# Reading a Nanobody Interface on the Flagellar Chaperone FliS

## The target and its site

The target is FliS from Campylobacterales, a chaperone that binds flagellin inside the cell before export. The sequence used here may be one domain of the protein.

Target sequence: MRQSAYNAYTQNQTGVYSPEKLIEMLYEGLLKFTSLAKRAIEMDDMEAKANYINRSTDIFIELLDSLSNDGSQMTAYLSGLYMHQIKSLAEANRKNSTQELDTIIHVVKVLLETWREETHVAAEVA

The site combines two kinds of surface. One helical stretch offers hydrophobic side chains, Pro19, Leu22, Ile23, Met25 and Leu26, with Thr14, Val16 and Tyr17 close by. Another helix presents the acidic residues Asp58, Glu62 and Asp65, with Ile61 among them, and runs through Ser66 into a loop at Leu67 and Ser68.

The binder is a nanobody, numbered sequentially along the chain shown.

Starting binder sequence: QVQLVESGGGLVQPGRSLRLSCAASGYDFPLYRHAWYRQAPGKQRELVASINVIGRTNYADSVKGRFTISRDNGKNTVYLQMNSLKPEDTAVYYCNVRRNSYWGQGTQVTVSS

In the starting model, CDR1 places Leu31 on target Met25 and Leu26, and Arg33 beside Glu62 and Asp65. CDR2 lays Val53 and Ile54 over the hydrophobic patch, while Asn52 and Arg56 hydrogen-bond to the target's backbone. CDR3 brings Arg98 and Arg99 to Asp58.

Nothing here has been tested at the bench: the structures are computed, and each effect is judged from how a structure prediction model scores the interface. Each candidate is compared with the working design, the best one so far.

## CDR1 and CDR2 across the two helices

What happens when two arginines change together, Arg33 to His in CDR1 and Arg99 to Asp in CDR3? The pair is predicted to be harmful, and the working design stays as it is. Before the change, binder Arg33 forms a salt bridge with target Asp65 and Arg99 forms one with Asp58, while also resting on Ile61. The model gives no reliable placement for either new side chain. A likely reason is charge: aspartate is negative like the target residues it faces, and histidine is a less dependable positive charge than arginine. The two effects cannot be separated.

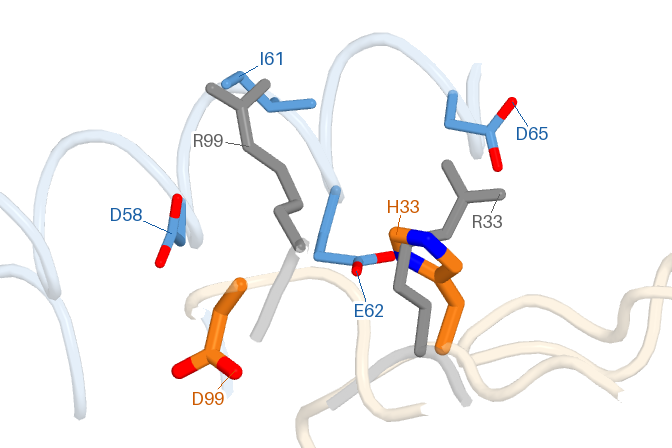
Arg33 to His and Arg99 to Asp, with the old side chains in gray, the new ones in orange and target residues Asp58, Ile61, Glu62 and Asp65 in blue. Here and below, any dashes link polar atoms that lie close in one sampled model; some don't hold up in repeat predictions, and the text doesn't count them.

Can the middle of CDR2 take a large aromatic ring, with Val53 to Tyr? This substitution alone brings a large predicted loss, so Val53 remains. The valine sits against target Leu22, Leu26 and Glu62. Tyrosine's position is not predicted with confidence, so its new contacts cannot be read. Size is the plainest suspect, since tyrosine is much bulkier than valine and may not fit the same space.

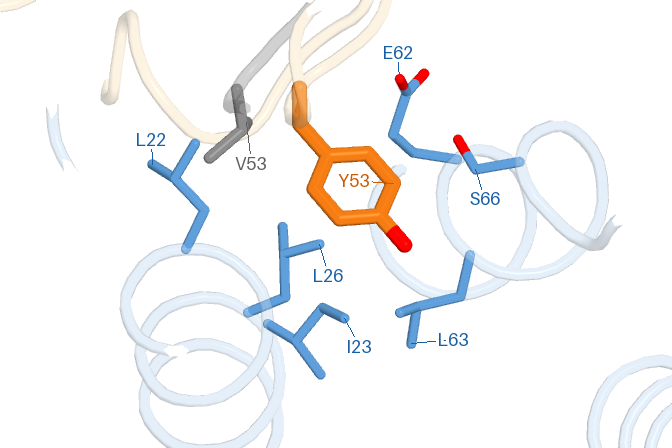
Val53 to Tyr, drawn with target residues Leu22, Ile23, Leu26, Glu62, Leu63 and Ser66.

How does the interface respond to His34 to Glu in CDR1 combined with Ile54 to Val in CDR2? This candidate is expected to be a weaker binder and is set aside. His34 has no steady contact with the target, whereas Ile54 lies on Pro19, Ile23 and Ser66. Neither replacement is placed reliably. Valine offers slightly less hydrophobic surface than isoleucine, and glutamate adds a negative charge near an acidic site; either could contribute, and the pair does not say which.

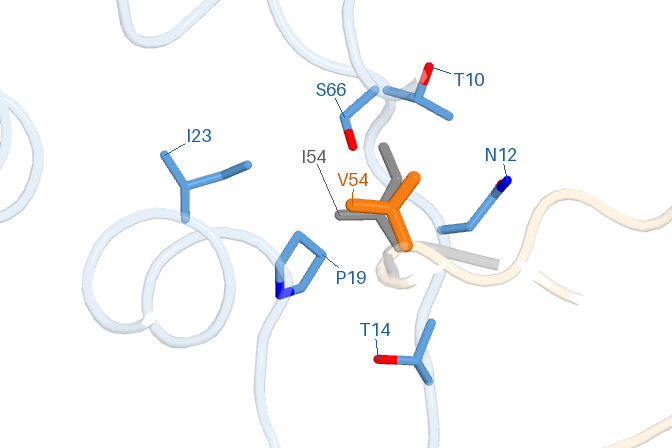
Ile54 to Val, drawn with target residues Thr10, Asn12, Thr14, Pro19, Ile23 and Ser66.

What if Tyr32, at the edge of CDR1, becomes Lys? The result is a predicted gain, and Lys32 joins the working design. The tyrosine makes only marginal contact with target Phe33, Arg55 and Glu62; the lysine keeps just a light touch on Glu62. The contact list therefore does not grow. The probable benefit is electrostatic, a positive charge placed near an acidic surface.

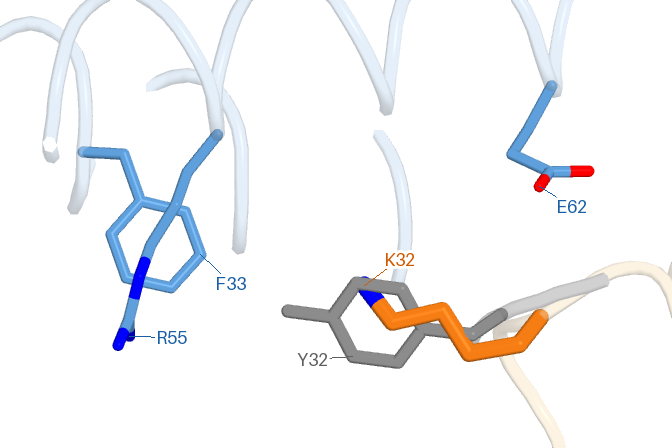
Tyr32 to Lys, drawn with target residues Phe33, Arg55 and Glu62.

## CDR2 beside the Asp65 to Leu67 stretch

Can the binder give up two more arginines, with Arg56 to Tyr in CDR2 and Arg99 to Thr in CDR3? Together they are predicted to be harmless, making no real difference, so the working design is kept. The side chain of Arg56 hydrogen-bonds to the backbone of target Asp65 and Leu67, but Tyr56 only brushes Ser66. At position 99, the salt bridge to Asp58 disappears, though threonine still rests against that residue. The contacts alone would suggest a loss, and they do not explain why none is predicted.

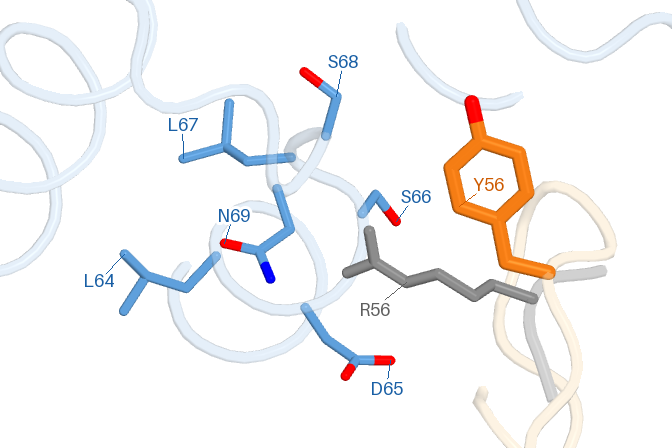
Arg56 to Tyr, drawn with target residues Leu64, Asp65, Ser66, Leu67, Ser68 and Asn69.

What does a single added negative charge do at the start of CDR2, with Asn52 to Asp? It is predicted to be very harmful, and Asn52 stays. The asparagine side chain hydrogen-bonds to the backbone of target Asp65. Aspartate is almost the same size, but the model does not settle on a position for it. Repulsion from the nearby acidic residues is a reasonable explanation, because charge is the main difference between the two side chains.

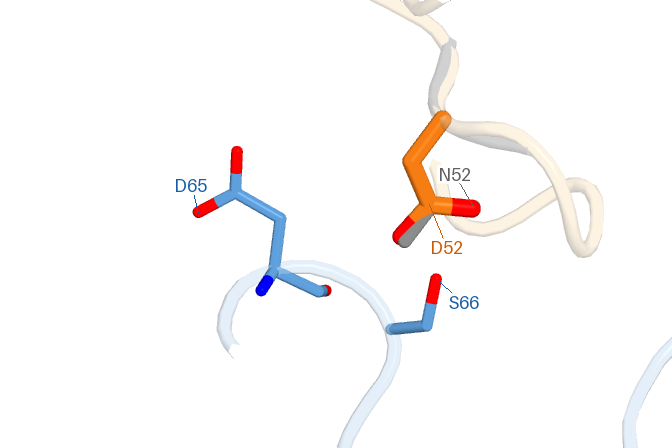
Asn52 to Asp, with the variant laid onto the earlier design's pose and target residues Asp65 and Ser66 drawn.

What if position 52 loses its side chain altogether, with Asn52 to Gly, while Ile54 becomes Val? A weaker binder is expected, and neither substitution is carried forward. Here the contacts can be read. Val54 still covers Pro19, Ile23 and Ser66, just as the isoleucine does. Gly52 only grazes Glu62, and the hydrogen bond to the backbone of Asp65 is gone. Nearby, Val53 gains a backbone hydrogen bond to Glu62 while Arg33 loses its own. The missing polar side chain at 52 may well matter, but the valine came with it and may share the blame.

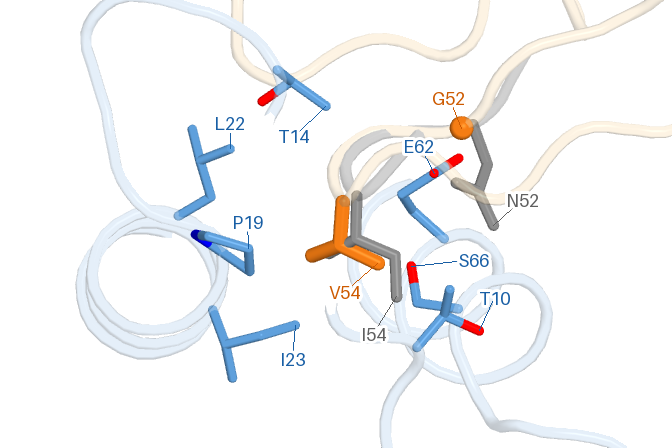
Ile54 to Val and Asn52 to Gly, drawn with target residues Thr10, Thr14, Pro19, Leu22, Ile23, Glu62 and Ser66.

## CDR1 and CDR3 around the acidic side chains

Does the sign of the charge at position 32 matter, if Lys32 becomes Glu and, in CDR2, Gly55 becomes Lys? The combination carries a large predicted loss, and the working design keeps Lys32 and Gly55. Lys32 lies lightly against target Glu62, and Gly55 has no steady contact. No dependable position emerges for either new residue. A glutamate facing an acidic surface should be unfavorable, but the long side chain added at 55 could also be at fault.

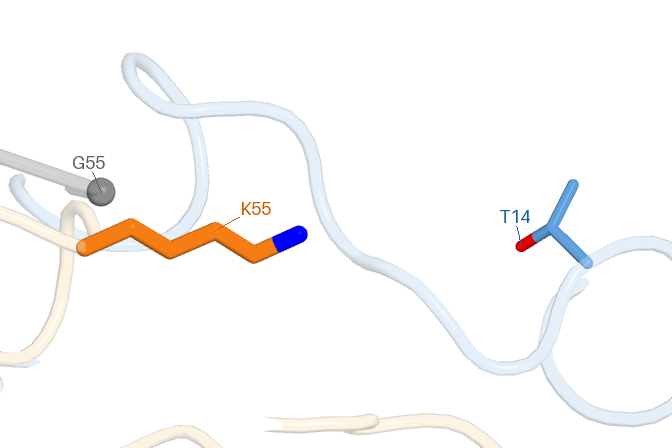
Gly55 to Lys, drawn with target residue Thr14.

Can Val53 become polar, as Gln, while Arg99 changes to Lys? This candidate is expected to be a much weaker binder, so both original residues stay. In the working design, Val53 packs against Leu22 and Glu62, and Arg99 pairs with Asp58 while covering Ile61. Neither replacement has a trustworthy placement. Lysine keeps the positive charge, which makes the polar glutamine on a partly hydrophobic surface the likelier problem, though the test does not isolate it.

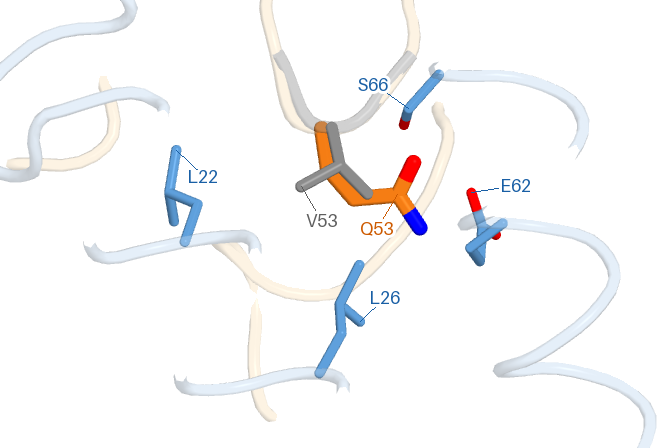
Val53 to Gln, with the variant laid onto the earlier design's pose and target residues Leu22, Leu26, Glu62 and Ser66 drawn.

How does the binder fare with Arg33 to Lys in CDR1 and Asn100 to Phe in CDR3? The pair is predicted to be helpful, and both substitutions enter the working design. Lys33 preserves what Arg33 did, a backbone hydrogen bond to Glu62 and a salt bridge with Asp65, and it also lies against Asp65. Position 100 has no steady target contact before or after. The retained positive charge fits the acidic surroundings, but the contacts do not show where the improvement comes from, and Phe100 may have a share in it.

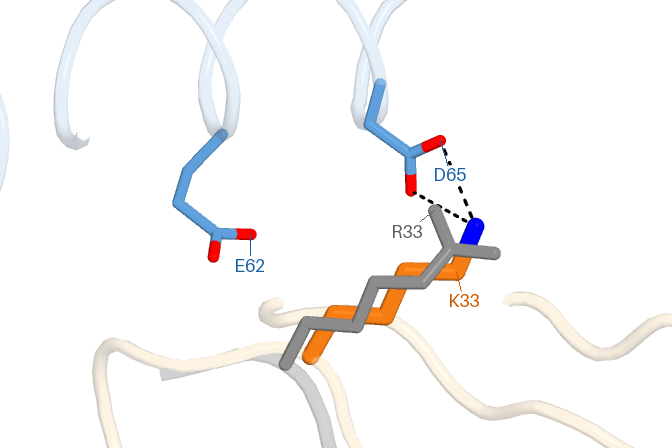
Arg33 to Lys, drawn with target residues Glu62 and Asp65.

Will smaller adjustments at the edges be tolerated, with Pro30 to Thr in CDR1 and Arg56 to Lys in CDR2? They are predicted to be harmful together, and the working design is unchanged. Thr30 still sits on target Tyr17, as the proline did. Arg56 reaches the backbone of both Ser66 and Leu67, whereas Lys56 reaches only Leu67. A salt bridge between Arg98 and Asp65 also disappears. Fewer polar links may explain the loss, but the share of each substitution is unknown.

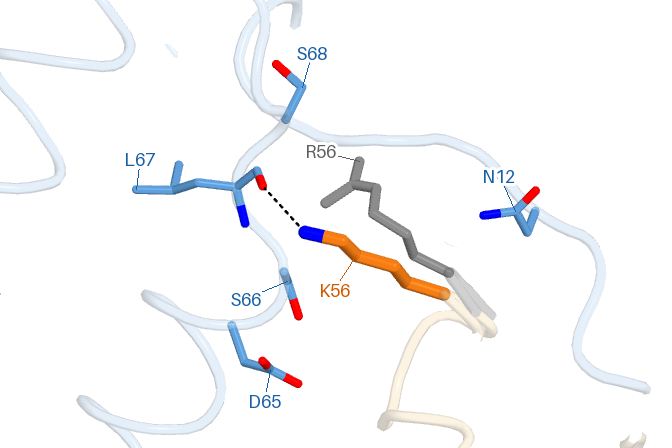
Arg56 to Lys, drawn with target residues Asn12, Asp65, Ser66, Leu67 and Ser68.

What if CDR3 gives up both neighboring arginines, with Arg98 to His and Arg99 to Leu? A stronger binder is expected, and the working design takes on both. Arg98 had salt bridges with Glu62 and Asp65; His98 instead hydrogen-bonds to Glu62 and packs against it. Leu99 loses the salt bridge to Asp58 but keeps the contact with Asp58 and Ile61. Meanwhile, Lys32 gains a salt bridge with Asp58. Leucine's hydrophobic side chain plausibly suits Ile61, while Lys32 now meets the nearby acid, though credit belongs to the pair.

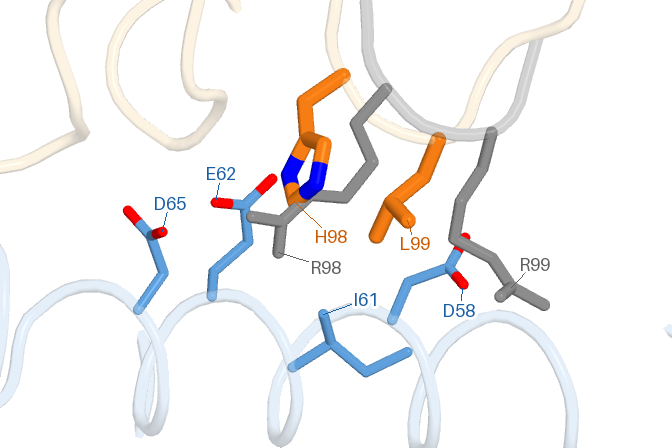
Arg98 to His and Arg99 to Leu, drawn with target residues Asp58, Ile61, Glu62 and Asp65.

## CDR3 on Ile61 and CDR2 on the hydrophobic patch

If leucine rests on Ile61, does a larger ring do the same job, with Leu99 to Trp alongside Gly55 to His in CDR2? The predicted loss is large, and neither change is kept. Trp99 packs on Ile61 and Glu62 and hydrogen-bonds to Glu62, yet leaves Asp58. His55 exchanges a slight touch on Thr14 for one on Leu22. Elsewhere, three links vanish: Lys32 to Asp58, Asn73 to the backbone of Thr14, and His98 to Glu62. The added bulk may disturb its surroundings, but either position could be the source.

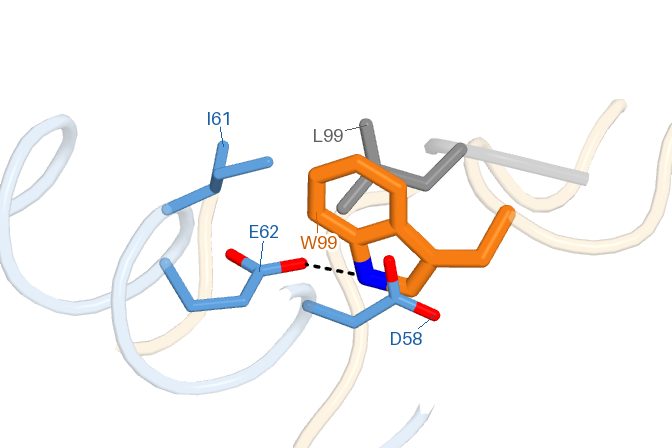
Leu99 to Trp, drawn with target residues Asp58, Ile61 and Glu62.

Is a somewhat smaller aromatic easier to fit, with Leu99 to Tyr and again Gly55 to His? This version too is predicted to be very harmful, so Leu99 and Gly55 remain. Tyr99 keeps Ile61 but drops Asp58. His55 again grazes Leu22, and the same three links from Lys32, Asn73 and His98 are lost. Since His55 is present in both candidates, the shared damage could come from it, from an aromatic at 99, or from both.

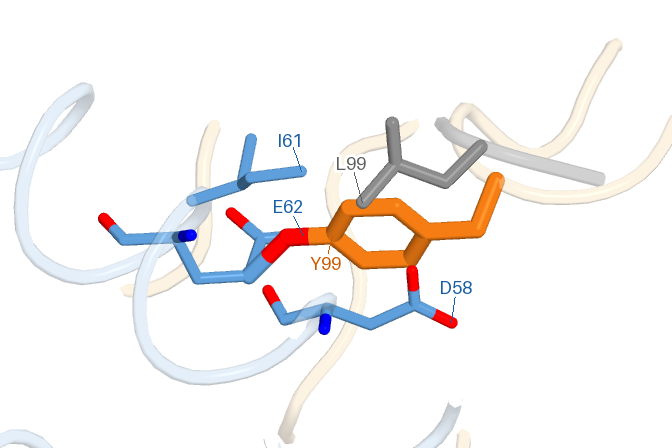
Leu99 to Tyr, drawn with target residues Asp58, Ile61 and Glu62.

Can CDR2 accept longer, more polar side chains, with Asn52 to Gln and Ile54 to Arg? The candidate is expected to be a far weaker binder and goes no further. Asn52 now hydrogen-bonds to both the backbone and the side chain of Asp65, and Ile54 covers Pro19, Ile23 and Ser66. The model cannot place either replacement with confidence. A charged arginine is a poor match for a largely hydrophobic patch, which probably counts against it, but the longer side chain at 52 may add to the damage.

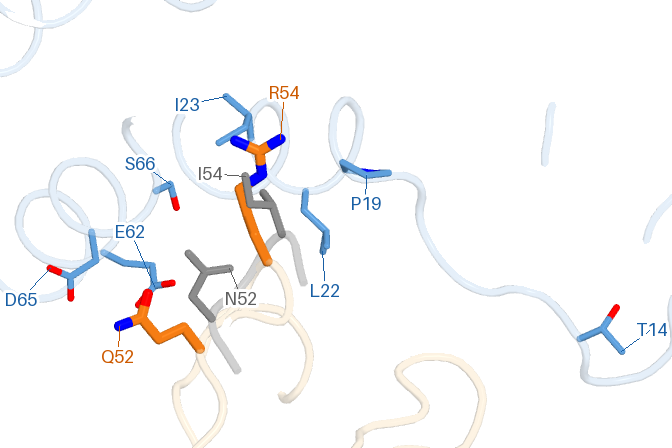
Ile54 to Arg and Asn52 to Gln, drawn with target residues Thr14, Pro19, Leu22, Ile23, Glu62, Asp65 and Ser66.

What follows if His98 goes back to Arg while Ile54 is trimmed to Val? A predicted loss follows, and the working design holds. Val54 still meets Ile23 and Ser66 but no longer Pro19. Arg98 forms a salt bridge with Asp58, the residue Lys32 had been pairing with, and Lys32 loses that link. So one salt bridge seems to replace another, while the histidine's contacts with Glu62 go. The smaller hydrophobic side chain at 54 may add to the loss.

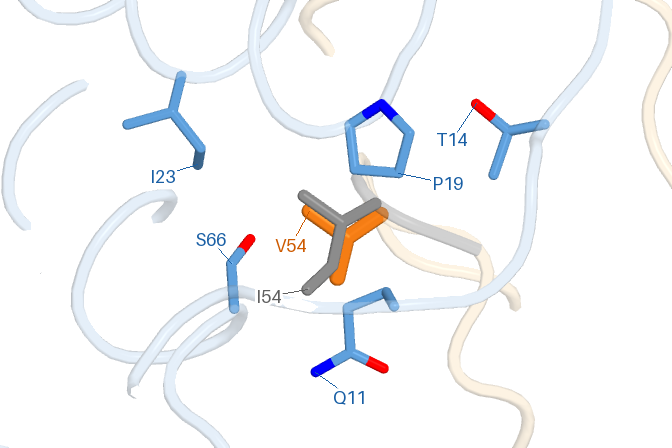
Ile54 to Val, drawn with target residues Gln11, Thr14, Pro19, Ile23 and Ser66.

Is Val53 replaceable by a close hydrophobic relative, with Val53 to Leu on its own? Even this substitution brings a large predicted loss, and valine stays. Leu53 packs on Leu26 and gains a backbone hydrogen bond to Thr14, but gives up Leu22 and Glu62. Leu31 picks up Leu22, while Lys32 loses its salt bridge with Asp58 and His98 no longer packs on Glu62. Because leucine is also hydrophobic, its greater size is the likelier difficulty.

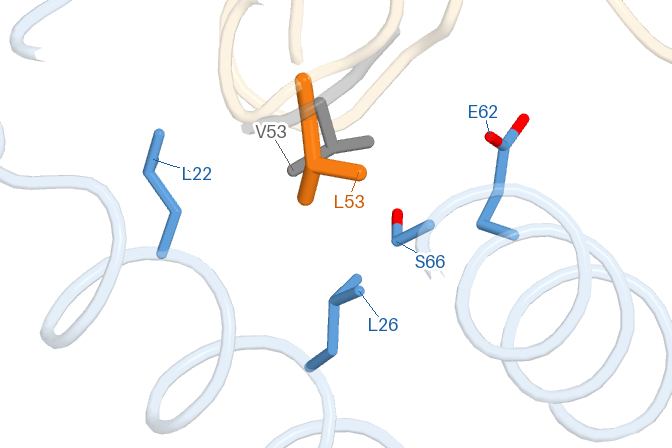
Val53 to Leu, drawn with target residues Leu22, Leu26, Glu62 and Ser66.

## The completed interface

The best design overall is the working design that holds after the Val53 to Leu test. It carries Lys32, Lys33, His98, Leu99 and Phe100, and is predicted to be a far stronger binder than the starting design. Its modelled interface is only moderately certain, and whether it binds in reality is unknown.

Final binder sequence: QVQLVESGGGLVQPGRSLRLSCAASGYDFPLKKHAWYRQAPGKQRELVASINVIGRTNYADSVKGRFTISRDNGKNTVYLQMNSLKPEDTAVYYCNVHLFSYWGQGTQVTVSS

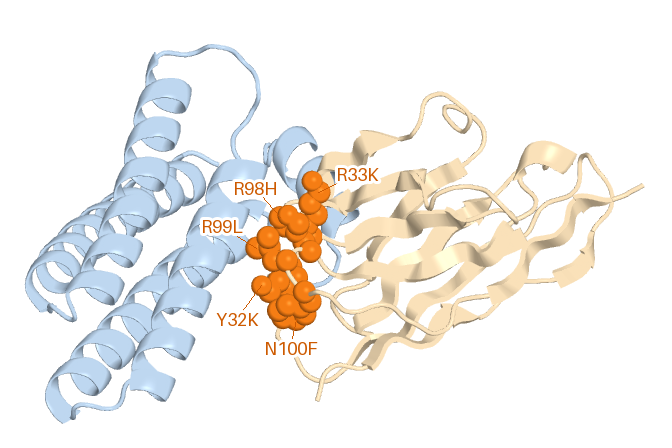
The whole final complex, with the target in pale blue, the binder in pale orange and the side chains that differ from the start as orange spheres.

## What this target wants from a binder

The predictions favor a binder that matches both halves of the site. Toward Asp58, Glu62 and Asp65, they favor positive charge from CDR1. Lysine at 32 is supported by a test of its own, and lysine at 33 does well in company with Phe100. Negative charge in this region is best avoided: Asp52 fails alone, and Glu32 and Asp99 appear only in losing pairs.

Toward the hydrophobic patch, the center of CDR2 needs a compact hydrophobic side chain. Val53 is the clearest case, since tyrosine and leucine each fail alone and glutamine fails in a pair. Ile54 also looks worth keeping: valine appears only in losing pairs, as does arginine, though none of these isolates position 54.

At position 52, asparagine is favored for its side-chain hydrogen bonding to Asp65. Aspartate fails alone, while glycine and glutamine fail in company. Arg56 is less settled, because tyrosine there is tolerated alongside Thr99, while lysine loses alongside Thr30. Gly55 is best left small on present evidence, although lysine and histidine were tried there only with other changes.

In CDR3, the favored combination is His98 with Leu99, which touches Glu62, Asp58 and Ile61 and leaves Asp58 available to Lys32. More positive charge is not automatically better here, and the large aromatics at 99 do poorly, with His55 always present. Leu31 on Met25 and Leu26, and Asn73 on the backbone of Thr14, also belong to the final interface; neither was varied, so their importance remains an expectation.